The binder covers a face of the target built mostly from strands, where exposed hydrophobic side chains lie among charged ones, with a loop and a helix alongside. The target is a chromo domain-containing protein from Corchorus olitorius, and the binder is a nanobody.

Target sequence: MSRSKATRTAISMKLPSQRRVEEILADRTSIVRRKPTHEYLVKWQGLGSEEVSWERALDLQAFQQKIEEFIATKSTRSSTV

Starting binder: QVQLQESGGGLVQAGGSLRLSCAGSGRTSSIDFMAWFRQAPGKEREFVSSITVGNGYTVYRDSVKGRFTIARDNAANAVYLQMNSLKPEDTAVYYCAASLRFERGFYWGQGTQVTVSS

In silico complex, binder last:
């Protein structure tokens, strides 16, 4: 019996307008081709937490309110070195 | 590929403490984010805490803030969860998760059971 883990993740971003962000859990910045790429860790409404994924900030423009909620929480919560 | 193995779970009375460990193996040098999730019977797996490699930024679910502390040992590519003031509602299987730089998805451990009795 062979089963690929990759088959479980295919639906999360194919139709972004049909998937709703439940919560932004974290952020990160990576350097891709000498450019900063900012990403947010997304918990998707209607999906389990095992389906969390890193999404580019540019792909989350429809969910700016959720991003702002996360940023506000981040600035007042734990910023540990 | 990265493999993750949790340990340190067990049975503890309410008010007690446990320290969970998660050891990584494989391509661990590319890990840039590690987290703990938990799943109680009949419920969805939920985020508990995370730590970002590099700047050390931590996030906690509100219900565990002040009681749980996540920390990372860079040399061992391991993450720990110190759980204090445990409550029966903290009873769950705790899962370690990690993501690699430039990958969207996560690698998951098999979980370790934490049971808090009143």
């Amino acid at each position: 019996m062979s089963r690929s883990k990759a088959t479980r993740t295919a639906i999360s971003m194919k139709l972004p307008s049909q998937r709703r962000v439940e919560e932004i859990l974290a952020d990160r910045t990576s350097i891709v081709r000498r450019k900063p790429t900012h990403e947010y860790l997304v918990k998707w409404q209607g999906l389990g937490s095992e389906e969390v994924s890193w999404e580019r900030a540019l792909d989350l423009q429809a969910f700016q309110q959720k991003i702002e909620e996360f940023i506000a929480t981040k600035s007042t919560r734990s910023s540990t070195v | 590929q990265v493999q993750l193995q949790e340990s340190g779970g067990g049975l503890v009375q309410a008010g007690g403490s446990l320290r969970l460990s998660c050891a990584g193996s494989g391509r661990t040098s590319s890990i840039d984010f590690m987290a703990w999730f938990r799943q109680a019977p009949g419920k969805e797996r939920e985020f508990v805490s995370s730590i970002t490699v590099g700047n050390g930024y931590t996030v906690y679910r509100d219900s565990v803030k002040g009681r749980f502390t996540i920390a990372r040992d860079n040399a061992a590519n391991a993450v720990y969860l110190q759980m204090n003031s445990l409550k029966p509602e903290d009873t769950a299987v705790y899962y370690c998760a990690a993501s690699l730089r430039f990958e969207r998805g996560f690698y998951w451990g098999q979980g370790t059971q934490v049971t808090v009795s009143s």

Every structure and change in binding here is computed, not measured. Numbering runs sequentially along each chain, not by an antibody scheme. Each step makes several swaps in the parent, the best design so far.

## Step 1

Binder Ser50 grazes target Ala26, Tyr57 rests against target Lys74, and Phe106 covers target Leu41, Val52 and Trp54. With S50N, Y57R and F106E on the binder, predicted affinity decreases relative to the parent. No reliable pose emerges. Plausibly, arginine repels the lysine and glutamate suits the hydrophobic patch poorly.

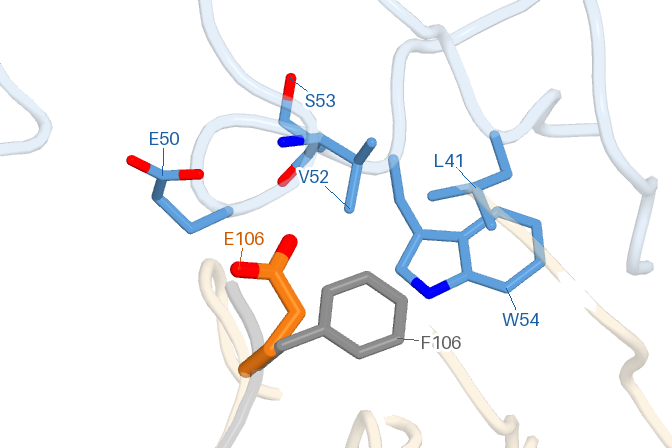
F106E laid onto the parent's pose, with the old side chain gray, the new one orange, and target residues including Leu41, Val52 and Trp54 blue. Throughout, dashed lines are the polar contacts of just the one model drawn; the text goes by what most predictions agree on, which may be fewer bonds.

## Step 2

Y57D and F102G remove two binder rings, one against target Lys74, the other against target Ser30 and Ile31. Predicted binding moves sharply upward, and this becomes the parent.

Binder Asp57 adds a salt bridge to its contact with target Lys74, while Gly102 only brushes the target. The pose shifts, and binder Arg45 pairs with target Glu50. Better charge pairing probably helps, though neither swap is tested alone.

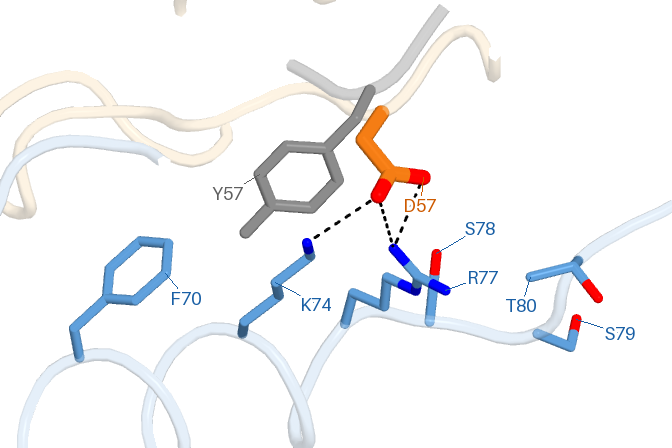
Y57D near target Phe70, Lys74 and Arg77.

## Step 3

Binder Ser99 hydrogen-bonds to target Arg28 and Trp54, and the backbone of binder Glu103 bonds to that arginine. When S99H and E103Y are introduced, the modelled complex is weaker. His99 merely leans on the tryptophan, and Tyr103 makes no lasting contact. The pose shifts and binder residues 100 and 104 lose backbone bonds, suggesting that CDR3, the third binding loop, is unseated.

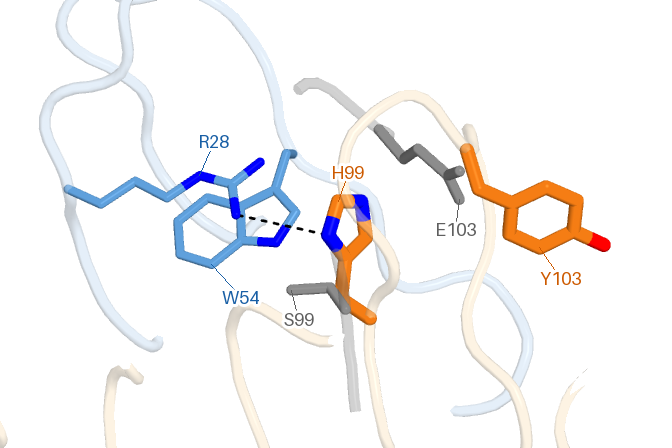
S99H and E103Y with target Arg28 and Trp54.

## Step 4

Binder Asp32 and Asp57 form salt bridges with target Arg28 and Lys74 respectively, and binder Val59 touches target Phe70. If edited by D32W, D57W and V59L, the binder is expected to bind far less strongly. Its placement is uncertain, but bulky, neutral tryptophans can preserve neither bridge.

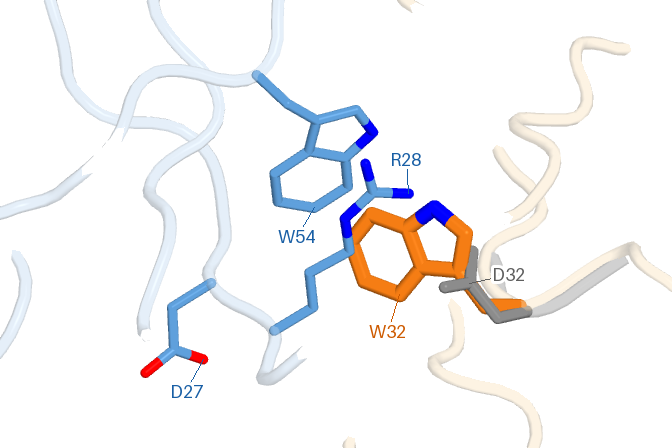
D32W laid onto the parent's pose, near target Asp27, Arg28 and Trp54.

## Step 5

D32Q and D57P replace the same bridging aspartates, and L100A changes a binder residue whose backbone bonds to target Arg28. Predicted affinity falls far below the parent's. There is no dependable pose, though losing both negative charges is again a likely cause.

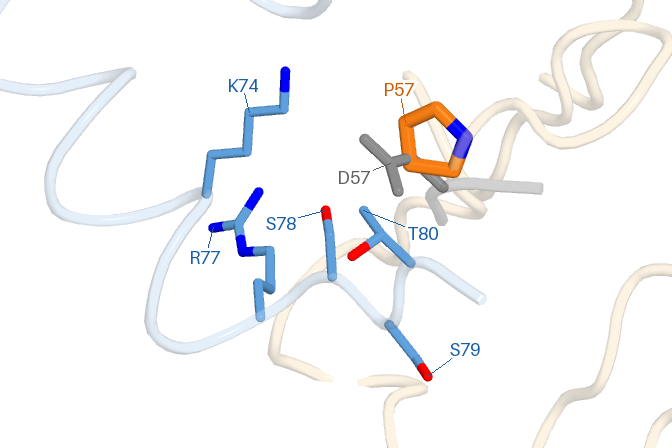
D57P near target Lys74 and Arg77.

## Step 6

D32G removes the binder's bridge to target Arg28, while F33M and F106W replace two rings lying against target Leu41 and Trp54. Predicted binding moves steeply downward. The geometry is unresolved; the lost bridge and a poorer hydrophobic fit may both contribute.

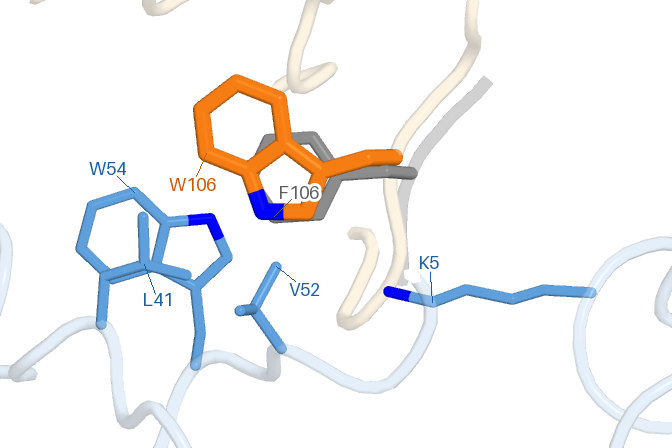
F106W with target Leu41, Val52 and Trp54.

## Step 7

Binder Ser99 and Leu100 both bond to target Arg28, and binder Phe106 sits on the hydrophobic patch. When S99P, L100Y and F106Y are introduced, the predicted complex is much weaker. No pose can be trusted, but proline lacks serine's hydroxyl and restricts the backbone, which could distort CDR3.

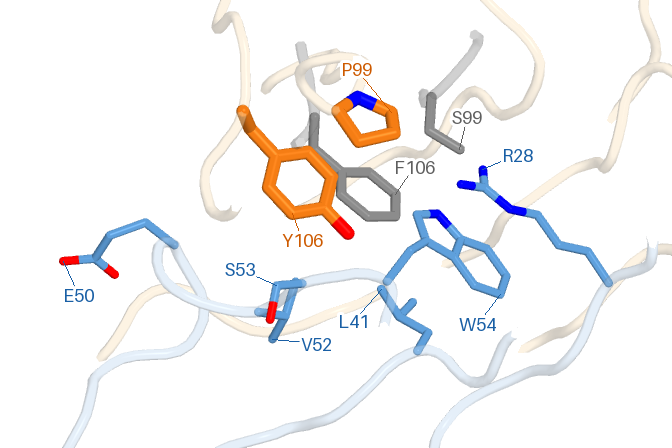
F106Y and S99P near target Arg28, Leu41, Val52 and Trp54.

## Step 8

Binder Val53 has no stable target contact. Binder Arg104 pairs backbones with target Trp54 and bridges to target Glu55, while Phe106 covers the patch. Edited by V53I, R104K and F106L, the binder is expected to bind more strongly, and all three swaps carry forward.

Lys104 keeps the pairing and the bridge, Leu106 touches only target Val52, and Ile53 still lacks a partner. Binder Thr52 gains a hydrogen bond to the backbone of target Asp27, while binder Ser99 loses its bond to target Arg28 and settles against Trp54. These mixed changes do not clearly explain the gain.

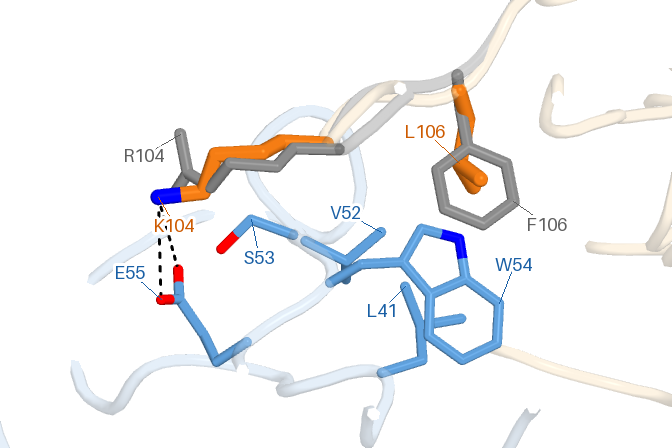
R104K and F106L with target Leu41, Val52, Trp54 and Glu55.

## Step 9

Binder Ser50 and Gly102 graze target Ala26 and Arg28 respectively, and binder Asp57 bridges to target Lys74. With S50I, D57E and G102S, computed affinity decreases greatly. Glu57 keeps the bridge, and Ile50 presses on the alanine, but binder Phe33 loses target Leu41 and binder Thr52 loses its hydrogen bond. The larger side chains may displace their neighbours.

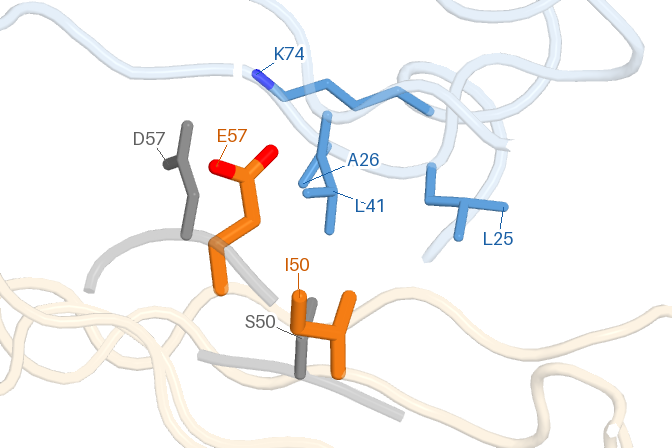
D57E and S50I near target Ala26, Leu41 and Lys74.

## Step 10

D57L, S99D and K104R alter the binder's partners for target Lys74, Trp54 and Glu55 respectively. The predicted direction is sharply downward, with no convincing pose. Arginine served at 104 in earlier parents, so suspicion falls on the lost bridge at 57 and the new charge at 99.

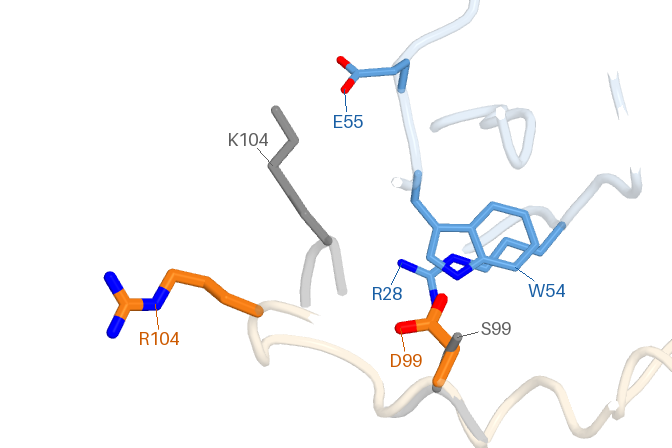
K104R and S99D laid onto the parent's pose, with target Arg28, Trp54 and Glu55.

## Step 11

Binder Ser99 hydrogen-bonds to target Trp54, and binder Gly102 skims target Arg28. When S99A and G102M are introduced, the modelled complex is about as tight, and the parent stays. Ala99 still touches the tryptophan, and Met102 makes only glancing contacts. Small size may matter more at 99 than the hydroxyl does.

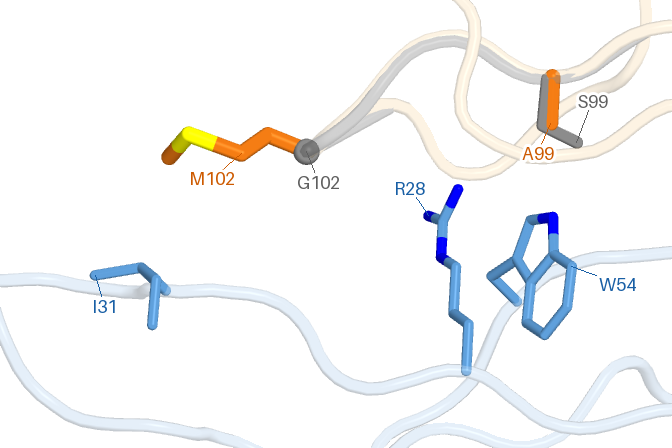
S99A and G102M with target Arg28, Ile31 and Trp54.

## Step 12

Binder Asp32 bridges to target Arg28, while binder Gly102 and Gly105 brush target Arg28 and Val52 respectively. Edited by D32S, G102L and G105K, the binder is expected to bind about as strongly, so the parent remains. Ser32 hydrogen-bonds to the arginine, Leu102 touches lightly, and Lys105 bridges to target Glu51. The new polar contacts may offset the lost bridge.

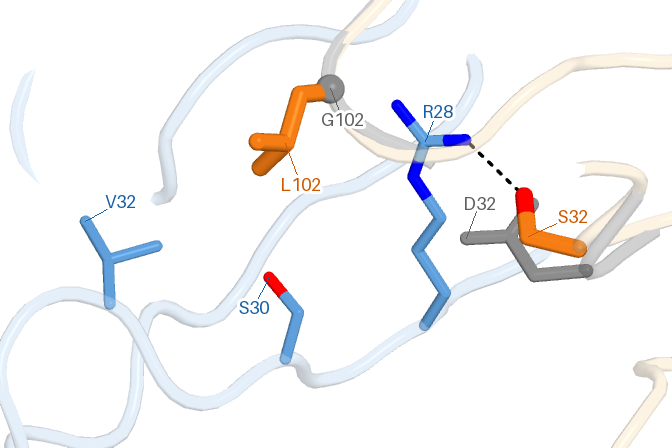
G102L and D32S near target Arg28, Ser30 and Val32.

## Step 13

Binder Thr52 and Ser99 bond to target Asp27 and Trp54 respectively, and binder Gly105 lies beside target Val52. With T52Y, S99Y and G105W, predicted affinity drops far below the parent's. The binder cannot be placed reliably; three large rings probably crowd the interface.

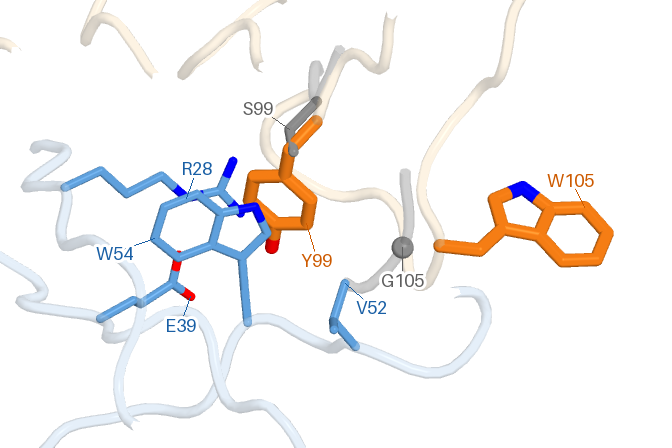
S99Y and G105W laid onto the parent's pose, near target Arg28, Val52 and Trp54.

## Step 14

F33K replaces the binder ring on target Ala26, Leu41 and Trp54, G102W the glycine near target Arg28, and K104V the partner of target Glu55. Predicted binding turns steeply downward. The new contacts are uncertain, but burying lysine in a hydrophobic patch is likely to be costly.

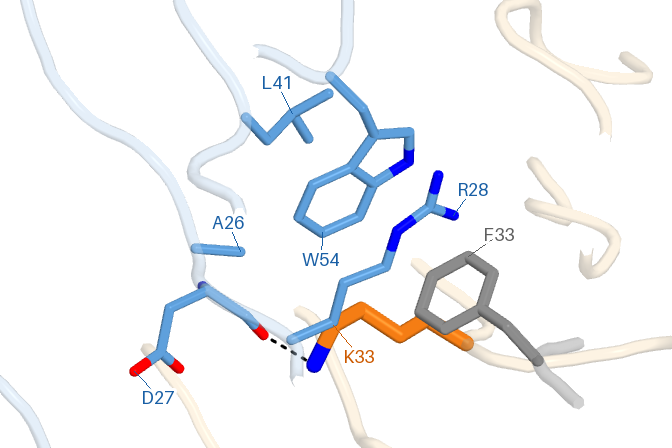
F33K with target Ala26, Arg28, Leu41 and Trp54.

## Step 15

Binder Asp32 and Lys104 bridge to target Arg28 and Glu55, and binder Gly105 skims target Val52. When D32Y, K104R and G105E are introduced, the computed complex is much weaker. Arg104 and Glu105 preserve the old contacts, but Tyr32 finds no steady partner, and binder Thr52 and Leu100 lose hydrogen bonds. Loosening around target Arg28 seems the likeliest cause.

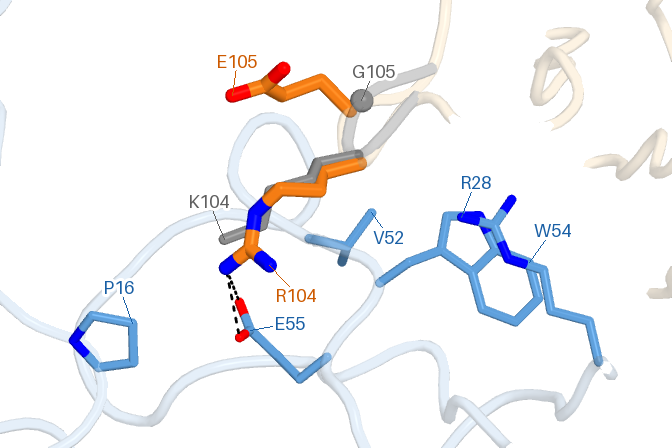
K104R and G105E near target Val52, Trp54 and Glu55.

## Step 16

Binder Thr52 bonds to the backbone of target Asp27, binder Asn55 has no regular contact, and binder Leu100 bonds through its backbone to target Arg28. Edited by T52V, N55D and L100G, the binder is expected to bind more strongly, and it becomes the parent.

Gly100 keeps the backbone bond, binder Val52 only grazes the target, and binder Asp55 remains unengaged. Binder Ser99 regains its bond to target Arg28 while easing off Trp54. Glycine may let CDR3 settle better, though the contacts single out no swap.

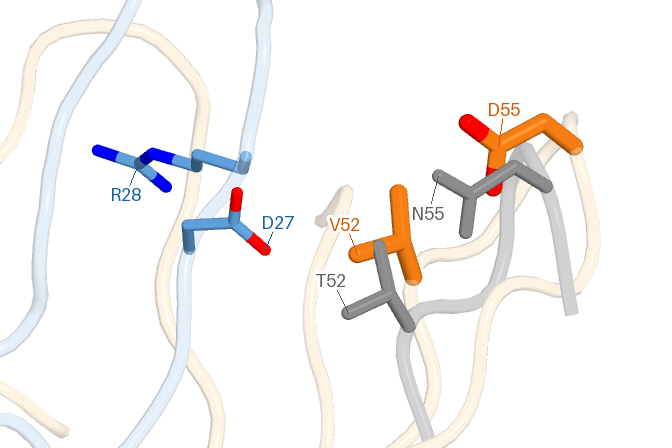
T52V and N55D with target Asp27 and Arg28.

## Step 17

D32M and D57S replace the binder's partners for target Arg28 and Lys74, and V59F enlarges its contact with target Phe70. Predicted affinity decreases greatly relative to the parent. Met32 holds nothing steadily, and Ser57 just reaches target Thr80. Phe59 adds target Leu25, apparently too little to repay two salt bridges.

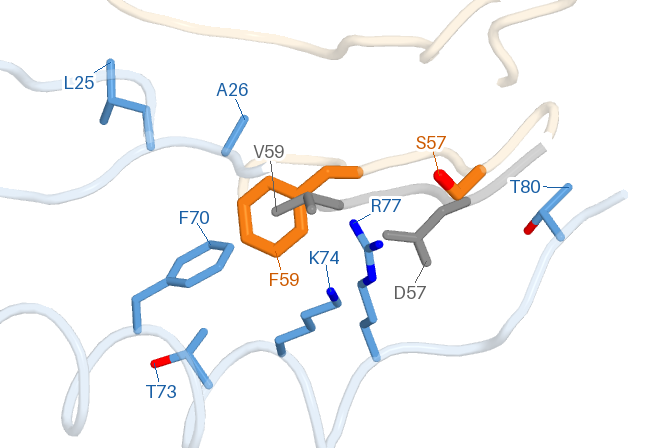
V59F and D57S near target Leu25, Phe70, Lys74 and Thr80.

## Step 18

F33L and S50M alter two binder residues at target Ala26, and K104F replaces the partner of target Trp54 and Glu55. The predicted direction is strongly downward. With no credible pose, a lost ring at 33, crowding at 50 and a poor fit at 104 all remain possible reasons.

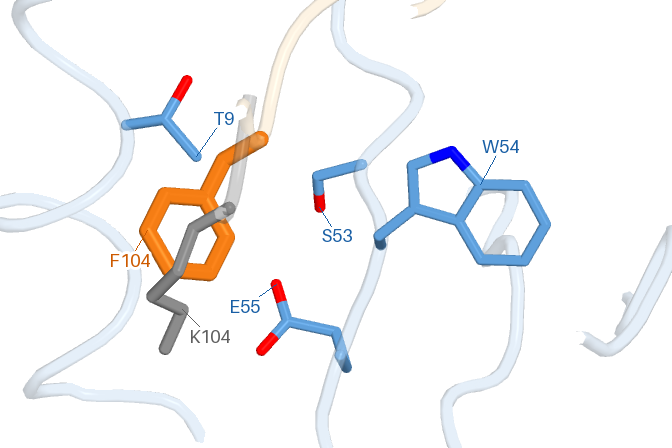
K104F with target Ser53, Trp54 and Glu55.

## Step 19

Binder Gly102 and Glu103 meet target Arg28, and binder Lys104 holds target Trp54 and Glu55. When G102S, E103Q and K104H are introduced, the predicted complex is about as tight, and the parent stays. Ser102 touches lightly, while Gln103 and His104 retain the backbone bonds. His104 loses the salt bridge but adds contact with target Ser53 and another bond to target Trp54, which may compensate.

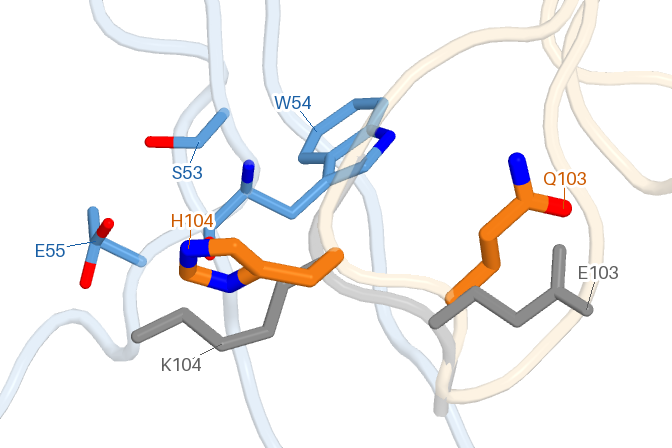
K104H and E103Q with target Ser53, Trp54 and Glu55.

## What the target wants

The best design comes from step 16. It carries T52V, V53I, N55D, Y57D, L100G, F102G, R104K and F106L, and is predicted to bind far better than the start.

Final binder: QVQLQESGGGLVQAGGSLRLSCAGSGRTSSIDFMAWFRQAPGKEREFVSSIVIGDGDTVYRDSVKGRFTIARDNAANAVYLQMNSLKPEDTAVYYCAASGRGEKGLYWGQGTQVTVSS

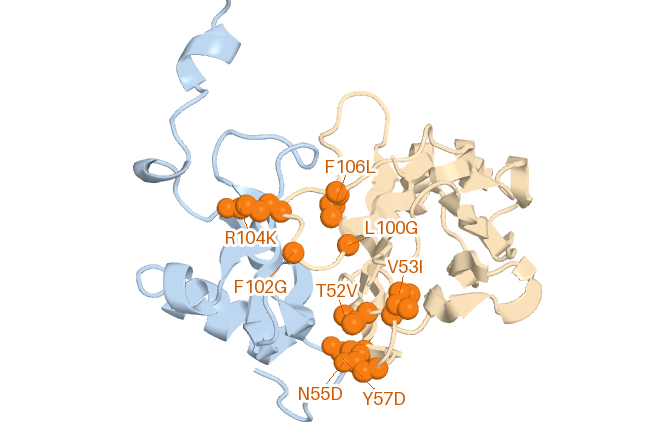
The final complex, with the target pale blue, the binder pale orange, and side chains that differ from the start as orange spheres.

Because swaps always come in groups, preferences at single positions are inferences. The predictions favor a hydrophobic centre, with binder Phe33 on target Ala26, Leu41 and Trp54, and leucine or phenylalanine at binder 106 on target Val52. The binder's unchanged framework residues Phe37, Arg45, Phe47 and Trp108 extend the interface over target Leu25, Ser49 and Glu50.

Around that centre, they favor binder Asp32 opposite target Arg28, binder Asp57 opposite target Lys74, and binder Lys104 opposite target Glu55. Serine at 32 and histidine at 104 are tolerated in variants that gain other polar contacts. In CDR3, they favor serine or alanine at 99 and intact backbone bonds from 100, 103 and 104, while 102 accepts several side chains.

The predictions disfavor designs that add bulk at binder 50 or 99, put charge at 33 or 106, place large hydrophobic residues at 32, or give up the aspartate at 57.